A binding site that mixes aromatic and aliphatic side chains with acidic and basic ones poses a double problem: a partner has to displace water from the nonpolar surface while accommodating the polar groups around it. The site here belongs to a branched-chain amino acid transport system ATP-binding protein from Pseudomonadota, and the partner is a 78-residue helical minibinder. All structures, and all verdicts on whether binding rises, falls or holds, are computed rather than measured.

Target sequence: MPMRELVLDNVSAGYAGATVLEGVSLSVKQGERVGIVGRNGAGKTTTLGTAMGFAELRGGNLKADGKDLRRLRPFKRARLGIGYVPQTRDIFPTLTVEENLEAGLNGRSRDHLFEAYDLFPRLAERRRNRGRDLSGGEQQMLSVARALMNDVSILLLDEPLEGLAPVVADELMAAIKRLTADRGLGCILIEQHVDTVLDFCDNVLVLERGRSVFWGDVATLRKSPTILNSAIGLHRIE

Starting binder: MSDDQLEELIKELIKELVKYGFSKKEIEKELKEQIKEARKDDDDPKSDIAYILYLIYIIITHLKKNGVTNFSFLFRDD

In silico complex, binder last:
């Protein structure tokens, strides 16, 4: 049964001796697109890391379809259908495009590689190239496609548009939009540009210094310019 | 994925993790433990190992980005 919902309820989380998140709530359902916005250091990446088990959950509840994830190691969470696309892309530079994709299959048939090539035809053209030989945009397509090779229900994306030319960014976002519509993929998207999140997402979490200053639908946030200005800080001021 | 491809993936993973300041001995210890766990749970252990190495890579780059160099808490059962 594919995962239908992932919920963070009043979550506190961090690393080693440091708490980063304090009382953060969000949820993402099948087919839903959720955005996370805030200044650098506000806890956006840690929110995704908490869901994946990369950060230590110190309070609150983390559940997938009502199942408590607290004691599950990251690999077990991934097997429940949570995929992750890091900001750093983390392509294996000496492996080919196809070999990088194979690493994401998690025991699934190689027939699923065609899904990656259908989604991003550029990867098919480059299938035998090494990861290091790809452009940044191609590496990002590969990172997304690799995450999707497993049977993913909820995809977590950490600034996937960073450093991409506008045409490439549009192509990536169109692919994700199709997956949410056609495949019922839920996603959580971190982006620096709030307008991208407002245009693309259904719900948005606004973070400031590890705390939620807004959680709700995009239409409500659009009517709250004080919240937008306080949360995006340097980007809007500059 | 062939045995040679898997071995190359392991070498690249260790090389990258050492660049981030993790101890090679600790990396090898944790990789052995995760490989052992994968073989308990699955019919195709090579594919599981490749997936686990991929996840370890993205976990450790995440932790390094956040200033964390001790990743053993990820593998504790409590």
């Amino acid at each position: 049964m594919p995962m239908r919902e992932l919920v963070l309820d009043n979550v506190s989380a961090g690393y080693a001796g440091a708490t980063v998140l304090e009382g953060v709530s969000l949820s993402v359902k099948q087919g839903e697109r959720v955005g996370i916005v805030g200044r650098n250091g506000a806890g956006k990446t840690t929110t995704l890391g908490t869901a994946m088990g990369f950060a230590e959950l110190r309070g609150g509840n983390l559940k997938a379809d009502g199942k408590d994830l607290r004691r599950l190691r990251p690999f077990k969470r991934a097997r429940l259908g949570i995929g992750y696309v890091p900001q750093t892309r983390d392509i294996f530079p000496t492996l080919t495009v196809e070999e990088n994709l194979e690493a994401g299959l998690n025991g699934r048939s190689r027939d699923h590689l065609f899904e990656a090539y259908d989604l991003f035809p550029r990867l098919a053209e480059r299938r035998r190239n090494r990861g290091r030989d790809l452009s940044g945009g191609e590496q990002q397509m590969l990172s997304v496609a690799r995450a999707l090779m497993n049977d993913v229900s909820i995809l977590l994306l950490d600034e996937p548009l960073e450093g991409l030319a506008p045409v490439v960014a549009d192509e990536l976002m169109a692919a994700i939009k199709r997956l949410t519509a056609d495949r019922g993929l839920g996603c959580i998207l971190i982006e620096q540009h709030v307008d991208t999140v407002l245009d693309f997402c259904d719900n948005v979490l606004v973070l400031e210094r590890g705390r939620s200053v807004f959680w709700g639908d995009v239409a409500t946030l659009r009517k709250s310019p004080t919240i937008l200005n306080s949360a995006i800080g340097l980007h809007r001021i500059e | 994925m062939s045995d040679d491809q898997l071995e190359e993936l392991i070498k690249e993973l260790i090389k990258e993790l050492v660049k981030y300041g993790f101890s090679k001995k600790e990396i090898e210890k944790e990789l052995k433990e995760q490989i052992k766990e994968a073989r308990k749970d699955d019919d195709d252990p090579k594919s599981d190992i490749a997936y686990i190495l991929y996840l370890i890579y993205i976990i450790i780059t995440h932790l390094k980005k956040n200033g964390v160099t001790n990743f053993s808490f990820l593998f504790r059962d409590d």

In the starting model, the binder's third helix supplies most of the interface, running from target N106 past F75 and D90 to Y15. Its first helix lies near target F92 and E99. Each step is made on the current lead and compared with it.

The first step makes L9I on the binder, and predicted binding goes up. In the first helix, L9 rests on target F92, whereas I9 reaches both F92 and L95. Binder E8 also gains a hydrogen bond to target T94, although binder D41 loses its salt bridge to K76. Branching nearer the backbone probably fits this nonpolar patch better. L9I enters the lead.

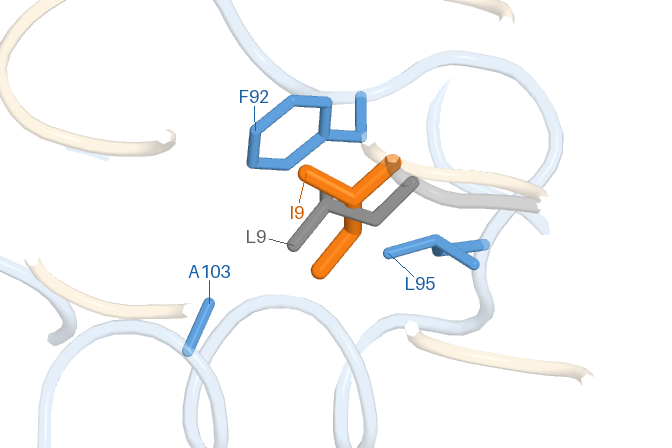
L9I beside target F92, L95 and A103, with the old side chain in gray, the new one in orange and target residues in blue. Only one of the repeated predictions is pictured each time, with dashes for its possible hydrogen bonds; a bond that most other predictions lack is treated as absent in the text.

In this binder, Y54F with I59L sharply reduces predicted binding. Both lie in the third helix. Binder Y54 contacts target F92, A103, G104 and R146, and without its hydroxyl the ring keeps only F92 and R146. Binder L59 meets target F54 just as isoleucine does. The lost reach at position 54 is a plausible cause, but the swaps are not separated, and neither is kept.

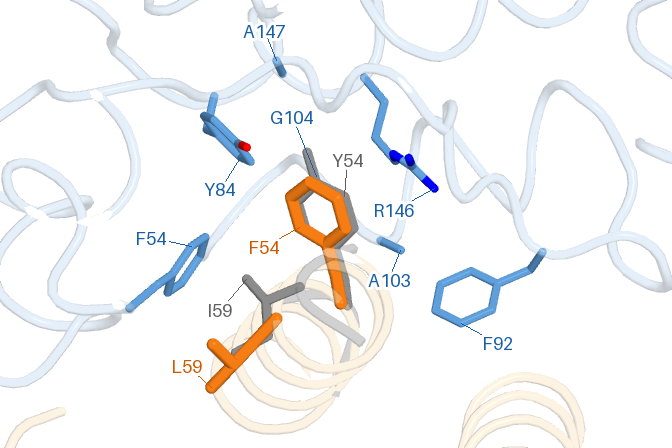
Y54F and I59L near target F54, F92, A103, G104 and R146.

V68E pushes predicted binding steeply downward. Binder V68, in the loop after the third helix, sits against target Y15, while glutamate only grazes Y15 and A16. A carboxylate that prefers water is probably a poor substitute for a small nonpolar group beside this ring. Valine stays.

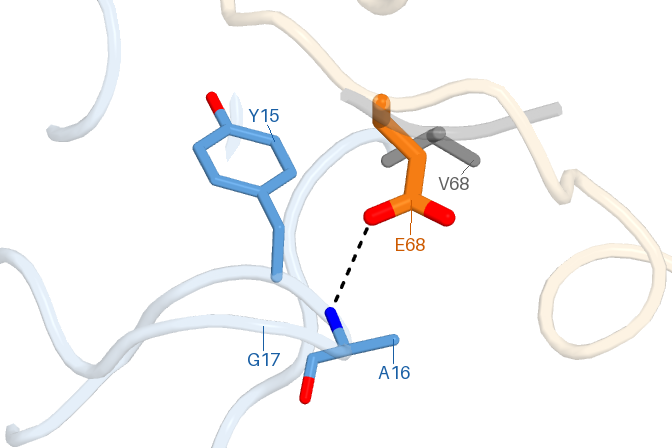
V68E beside target Y15, A16 and G17.

Against the current lead, I52F is predicted to be weaker. Binder I52, in the third helix, leans on target F75, but phenylalanine finds no lasting contact. Although two aromatic rings can pair well, this position seems to lack the geometry for it, and the swap is dropped.

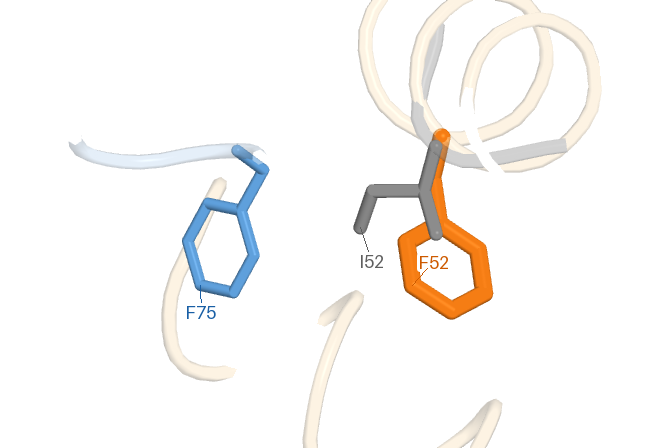
I52F beside target F75.

The binder bearing I52T and D77E is expected to hold the target less well than the current lead. The smaller, more polar threonine hardly reaches target F75. In the binder's tail, D77 forms a salt bridge with target R73, which the longer glutamate loses despite having the same charge. Either loss could matter, and both swaps are discarded.

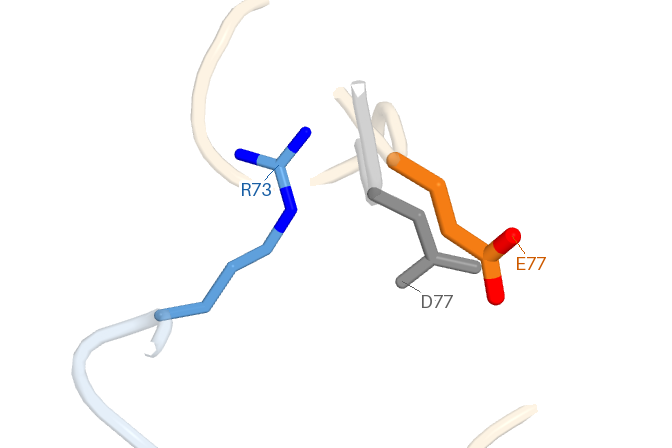
D77E beside target R73.

The Q34I, A38N mutant should, by prediction, bind more avidly than the current lead. Both positions are in the binder's second helix, and neither holds a steady target contact before or after. The new contacts arise in the tail, where binder F75 meets target P74 and binder R76 makes a backbone hydrogen bond with target R73. Any effect appears indirect, and the contacts do not explain it. Both swaps are carried forward.

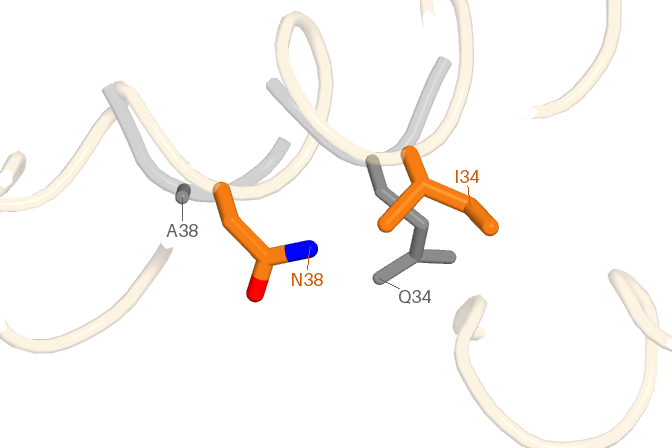
Q34I and A38N, with no target residue near enough to be drawn.

With E8N on the binder, predicted binding is essentially flat. E8, in the first helix, hydrogen-bonds to target T94 and lies against L95, whereas asparagine only brushes E99. Binder I9 loses its packing, but binder E12 and L13 pick up target L95 and F92, respectively, which may compensate. The lead keeps E8.

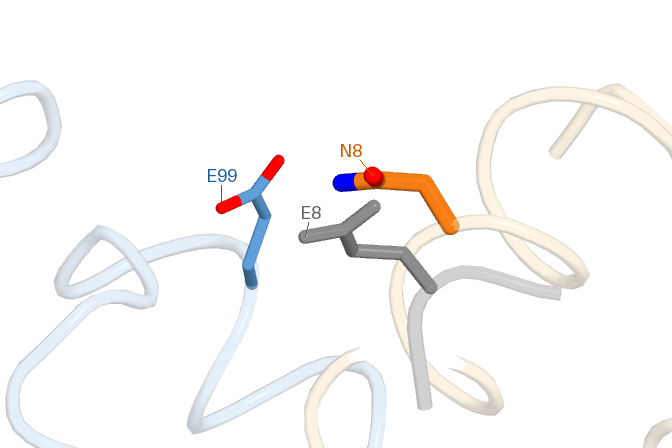
E8N near target E99, with the old binder laid onto the new pose.

Together, I9E and Y51F greatly reduce modelled binding. Binder E9 still touches target F92 and gains a hydrogen bond to T94, but gives up L95 and brings charge to a nonpolar patch. In the third helix, binder F51 keeps the tyrosine's packing against target A78, G104, N106 and N150, yet cannot hydrogen-bond to N150. Either change could be responsible, and neither is retained.

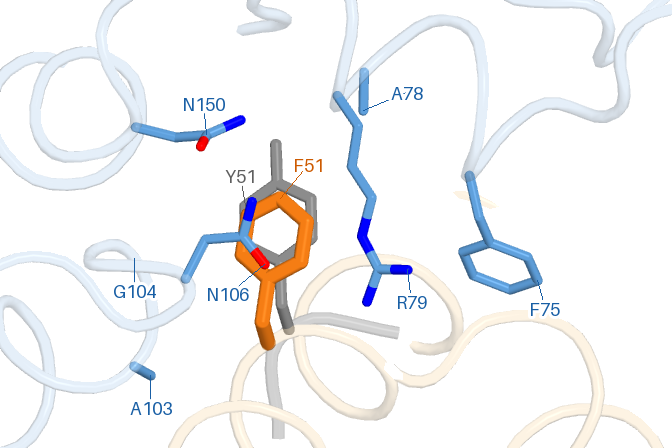
Y51F among target A78, G104, N106 and N150.

D48Y with Y54W drives predicted binding far downward. Binder D48, early in the third helix, has little contact in this lead, while tyrosine meets target F75, R79 and N106 and hydrogen-bonds to R79. Binder W54 keeps target F92 and R146 but loses A103 and G104, as phenylalanine did. This suggests a particular fit for tyrosine at position 54, though neither replacement is tested alone. The lead is unchanged.

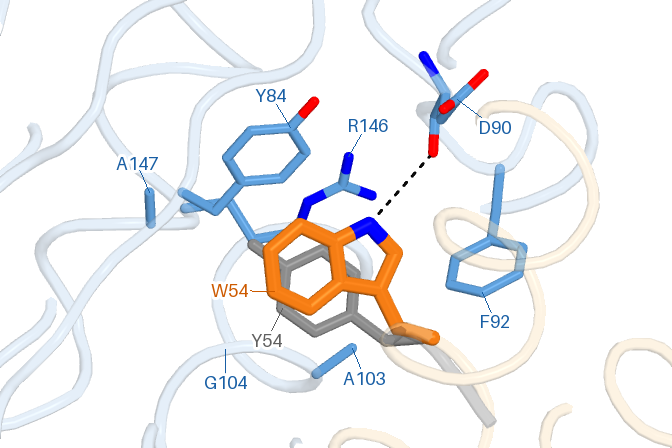
Y54W among target F92, A103, G104 and R146.

Relative to the current lead, N66I with R76D is computed to be weaker. Binder position 66, at the end of the third helix, touches target Y15 with either side chain, and position 76 keeps its backbone hydrogen bond with target R73 despite the charge reversal. Binder H62, however, loses both its packing and its hydrogen bond to Y15. That disturbance may account for the decline, and the pair is set aside.

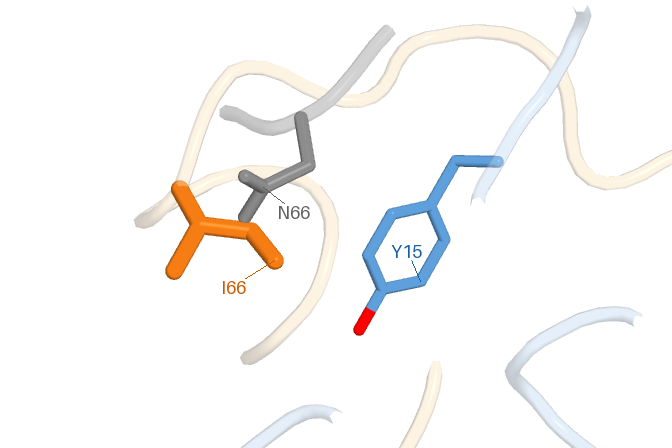
N66I beside target Y15, with the old binder laid onto the new pose.

The binder bearing Q5M is predicted to grip the target about as well as the current lead. Q5, in the first helix, hydrogen-bonds to target E99 and E102. Methionine instead lies across L95, E99, E102 and A103, so broader packing appears to offset the lost polar bonds. Glutamine remains.

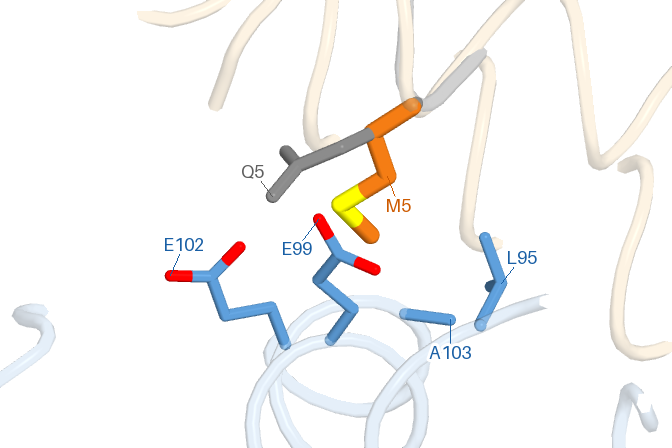
Q5M among target L95, E99, E102 and A103.

The Y51E, D77E mutant is expected to bind far less avidly than the current lead. No reliable pose emerges, so its contacts cannot be read. The swaps remove the binder ring that spans target A78, G104, N106 and N150, and alter the binder's salt-bridge partner for target R73. Loss of the ring is a likely contributor, but it is not isolated. Neither swap is kept.

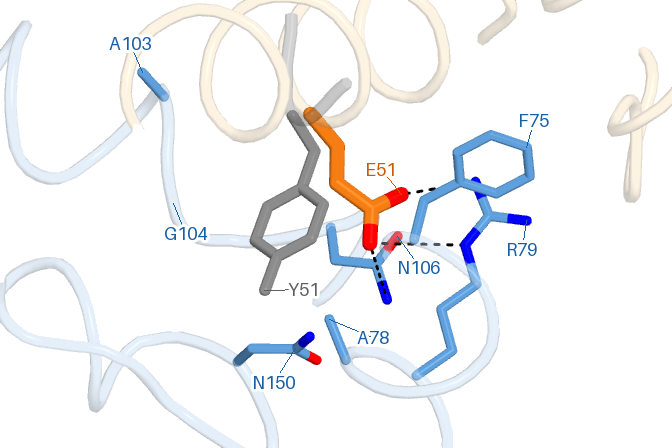
Y51E near target A78, G104, N106 and N150.

With D43I and I58L on the binder, predicted binding is up. D43, in the loop before the third helix, has no stable contact, whereas isoleucine settles against target N106. Within that helix, L58 keeps the contacts of I58 with target Y84, P86 and D90 and adds F54. Both swaps extend the packing, so the credit cannot be divided. Both join the lead.

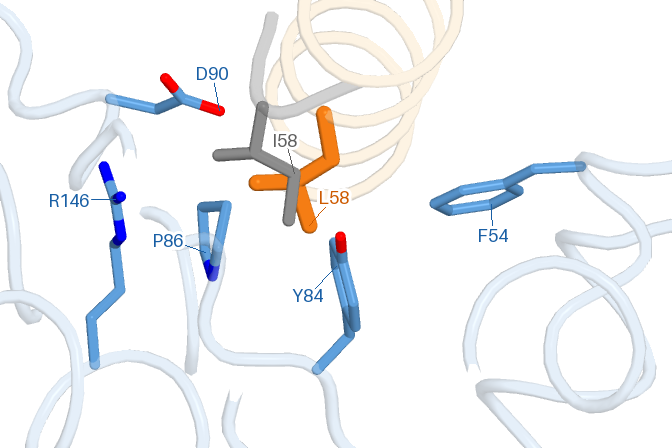
I58L among target F54, Y84, P86 and D90.

In this binder, Q5R strongly reduces predicted binding. Glutamine contacts target L95 and hydrogen-bonds to E99. Arginine trades these for a salt bridge to E102, but comes close to the like charge of target R110, and binder I9 slips off target F92. Since neutral methionine is tolerated here, repulsion and a displaced first helix are plausible causes. Q5 stays.

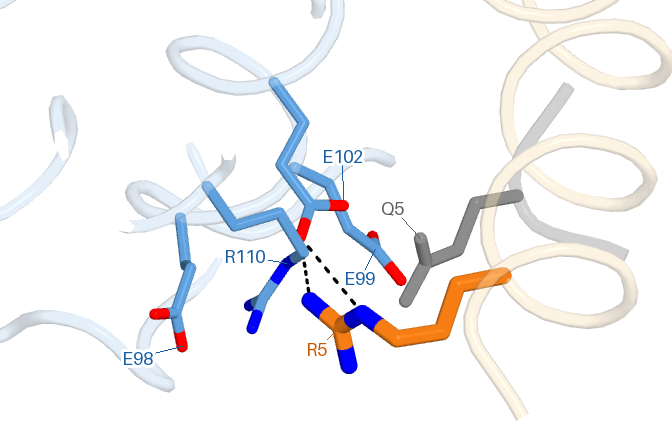
Q5R near target E99, E102 and R110, with the old binder laid onto the new pose.

L13I sends modelled binding sharply downward. Binder L13, in the first helix, has no steady target contact, and isoleucine gains one with target F92. At the same time, binder M1 leaves target A103 and binder Q5 loses its hold on L95 and E99. The new contact seems to come at the cost of the helix's overall seating, so leucine is retained.

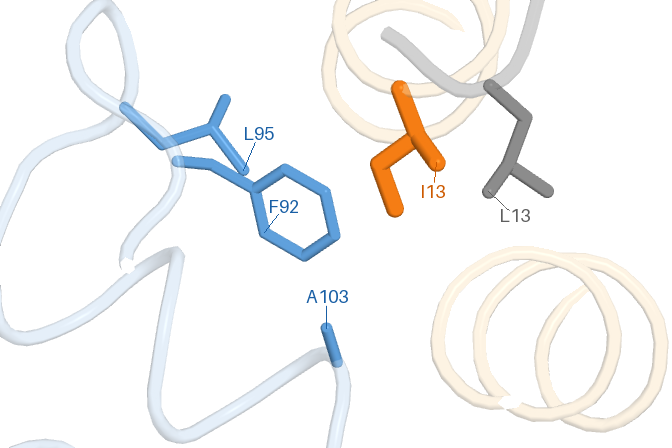
L13I near target F92, L95 and A103, with the old binder laid onto the new pose.

Compared with the current lead, L58Q is predicted to be much weaker. Binder L58 nestles among target F54, Y84, P86 and D90, while glutamine keeps only Y84, hydrogen-bonding to its backbone. That bond probably cannot repay the cost of placing an amide in a largely nonpolar pocket that accepts leucine or isoleucine. The swap is dropped.

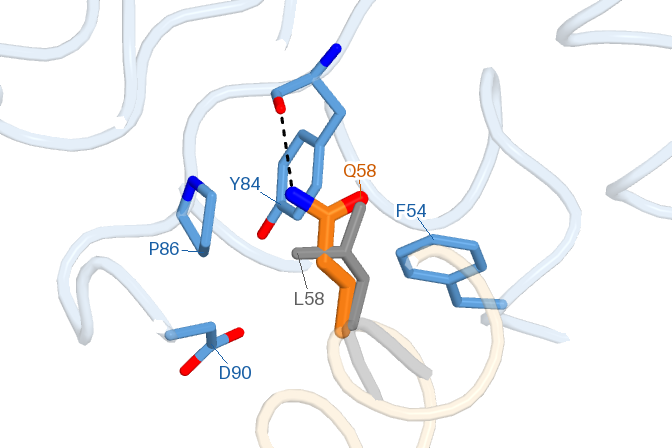
L58Q among target F54, Y84, P86 and D90.

The binder bearing I52V and T61V is expected to hold the target far less well than the current lead. Binder V52 still touches target F75. Further along the third helix, V61 matches threonine in shape and still meets target D90, but has no hydroxyl to bond with it. Leaving that carboxylate without this partner may be costly, although the smaller side chain at position 52 could contribute. Neither swap is adopted.

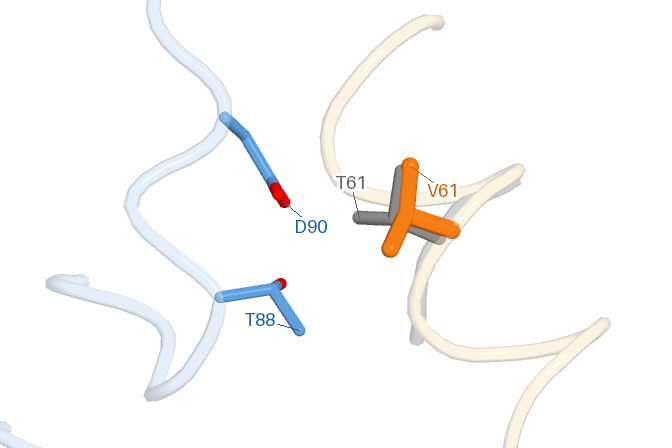
T61V beside target T88 and D90.

The best design overall carries L9I, Q34I, A38N, D43I and I58L, and is predicted to bind far better than the start, with a confidently modelled interface. In this final model, binder I34 and N38 both touch target F75, contacts not seen when they were introduced.

Final binder: MSDDQLEEIIKELIKELVKYGFSKKEIEKELKEIIKENRKDDIDPKSDIAYILYLIYLIITHLKKNGVTNFSFLFRDD

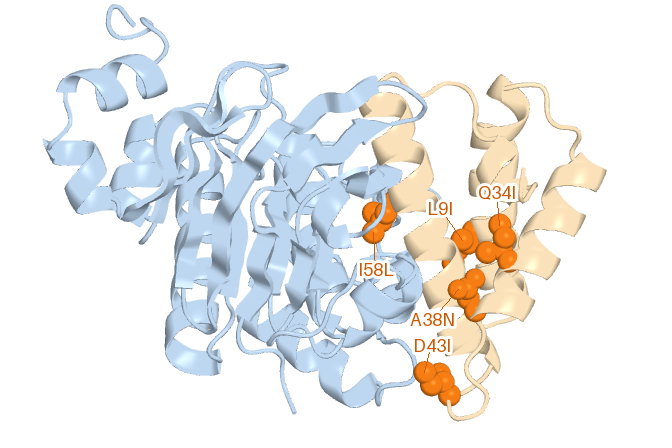
The final complex, with the target in pale blue, the binder in pale orange and side chains that differ from the start as orange spheres.

For this target, the predictions favor aliphatic binder side chains against the target's aromatic rings: isoleucine at 9 for F92 and L95, isoleucine at 52 for F75, leucine at 58 for the pocket of F54, Y84 and P86, and valine at 68 for Y15. On evidence from paired swaps, they also favor hydroxyl-bearing residues along the third helix, with binder Y51 bonding to target N150, Y54 reaching A103 and G104, and T61 bonding to D90. Binder position 5 accepts neutral glutamine or methionine, and position 8 tolerates asparagine. The changes to avoid are a polar group at 58, an acid at 68, phenylalanine at 52, arginine at 5 and isoleucine at 13. A new hydrogen bond or salt bridge is not predicted to help when it displaces established packing.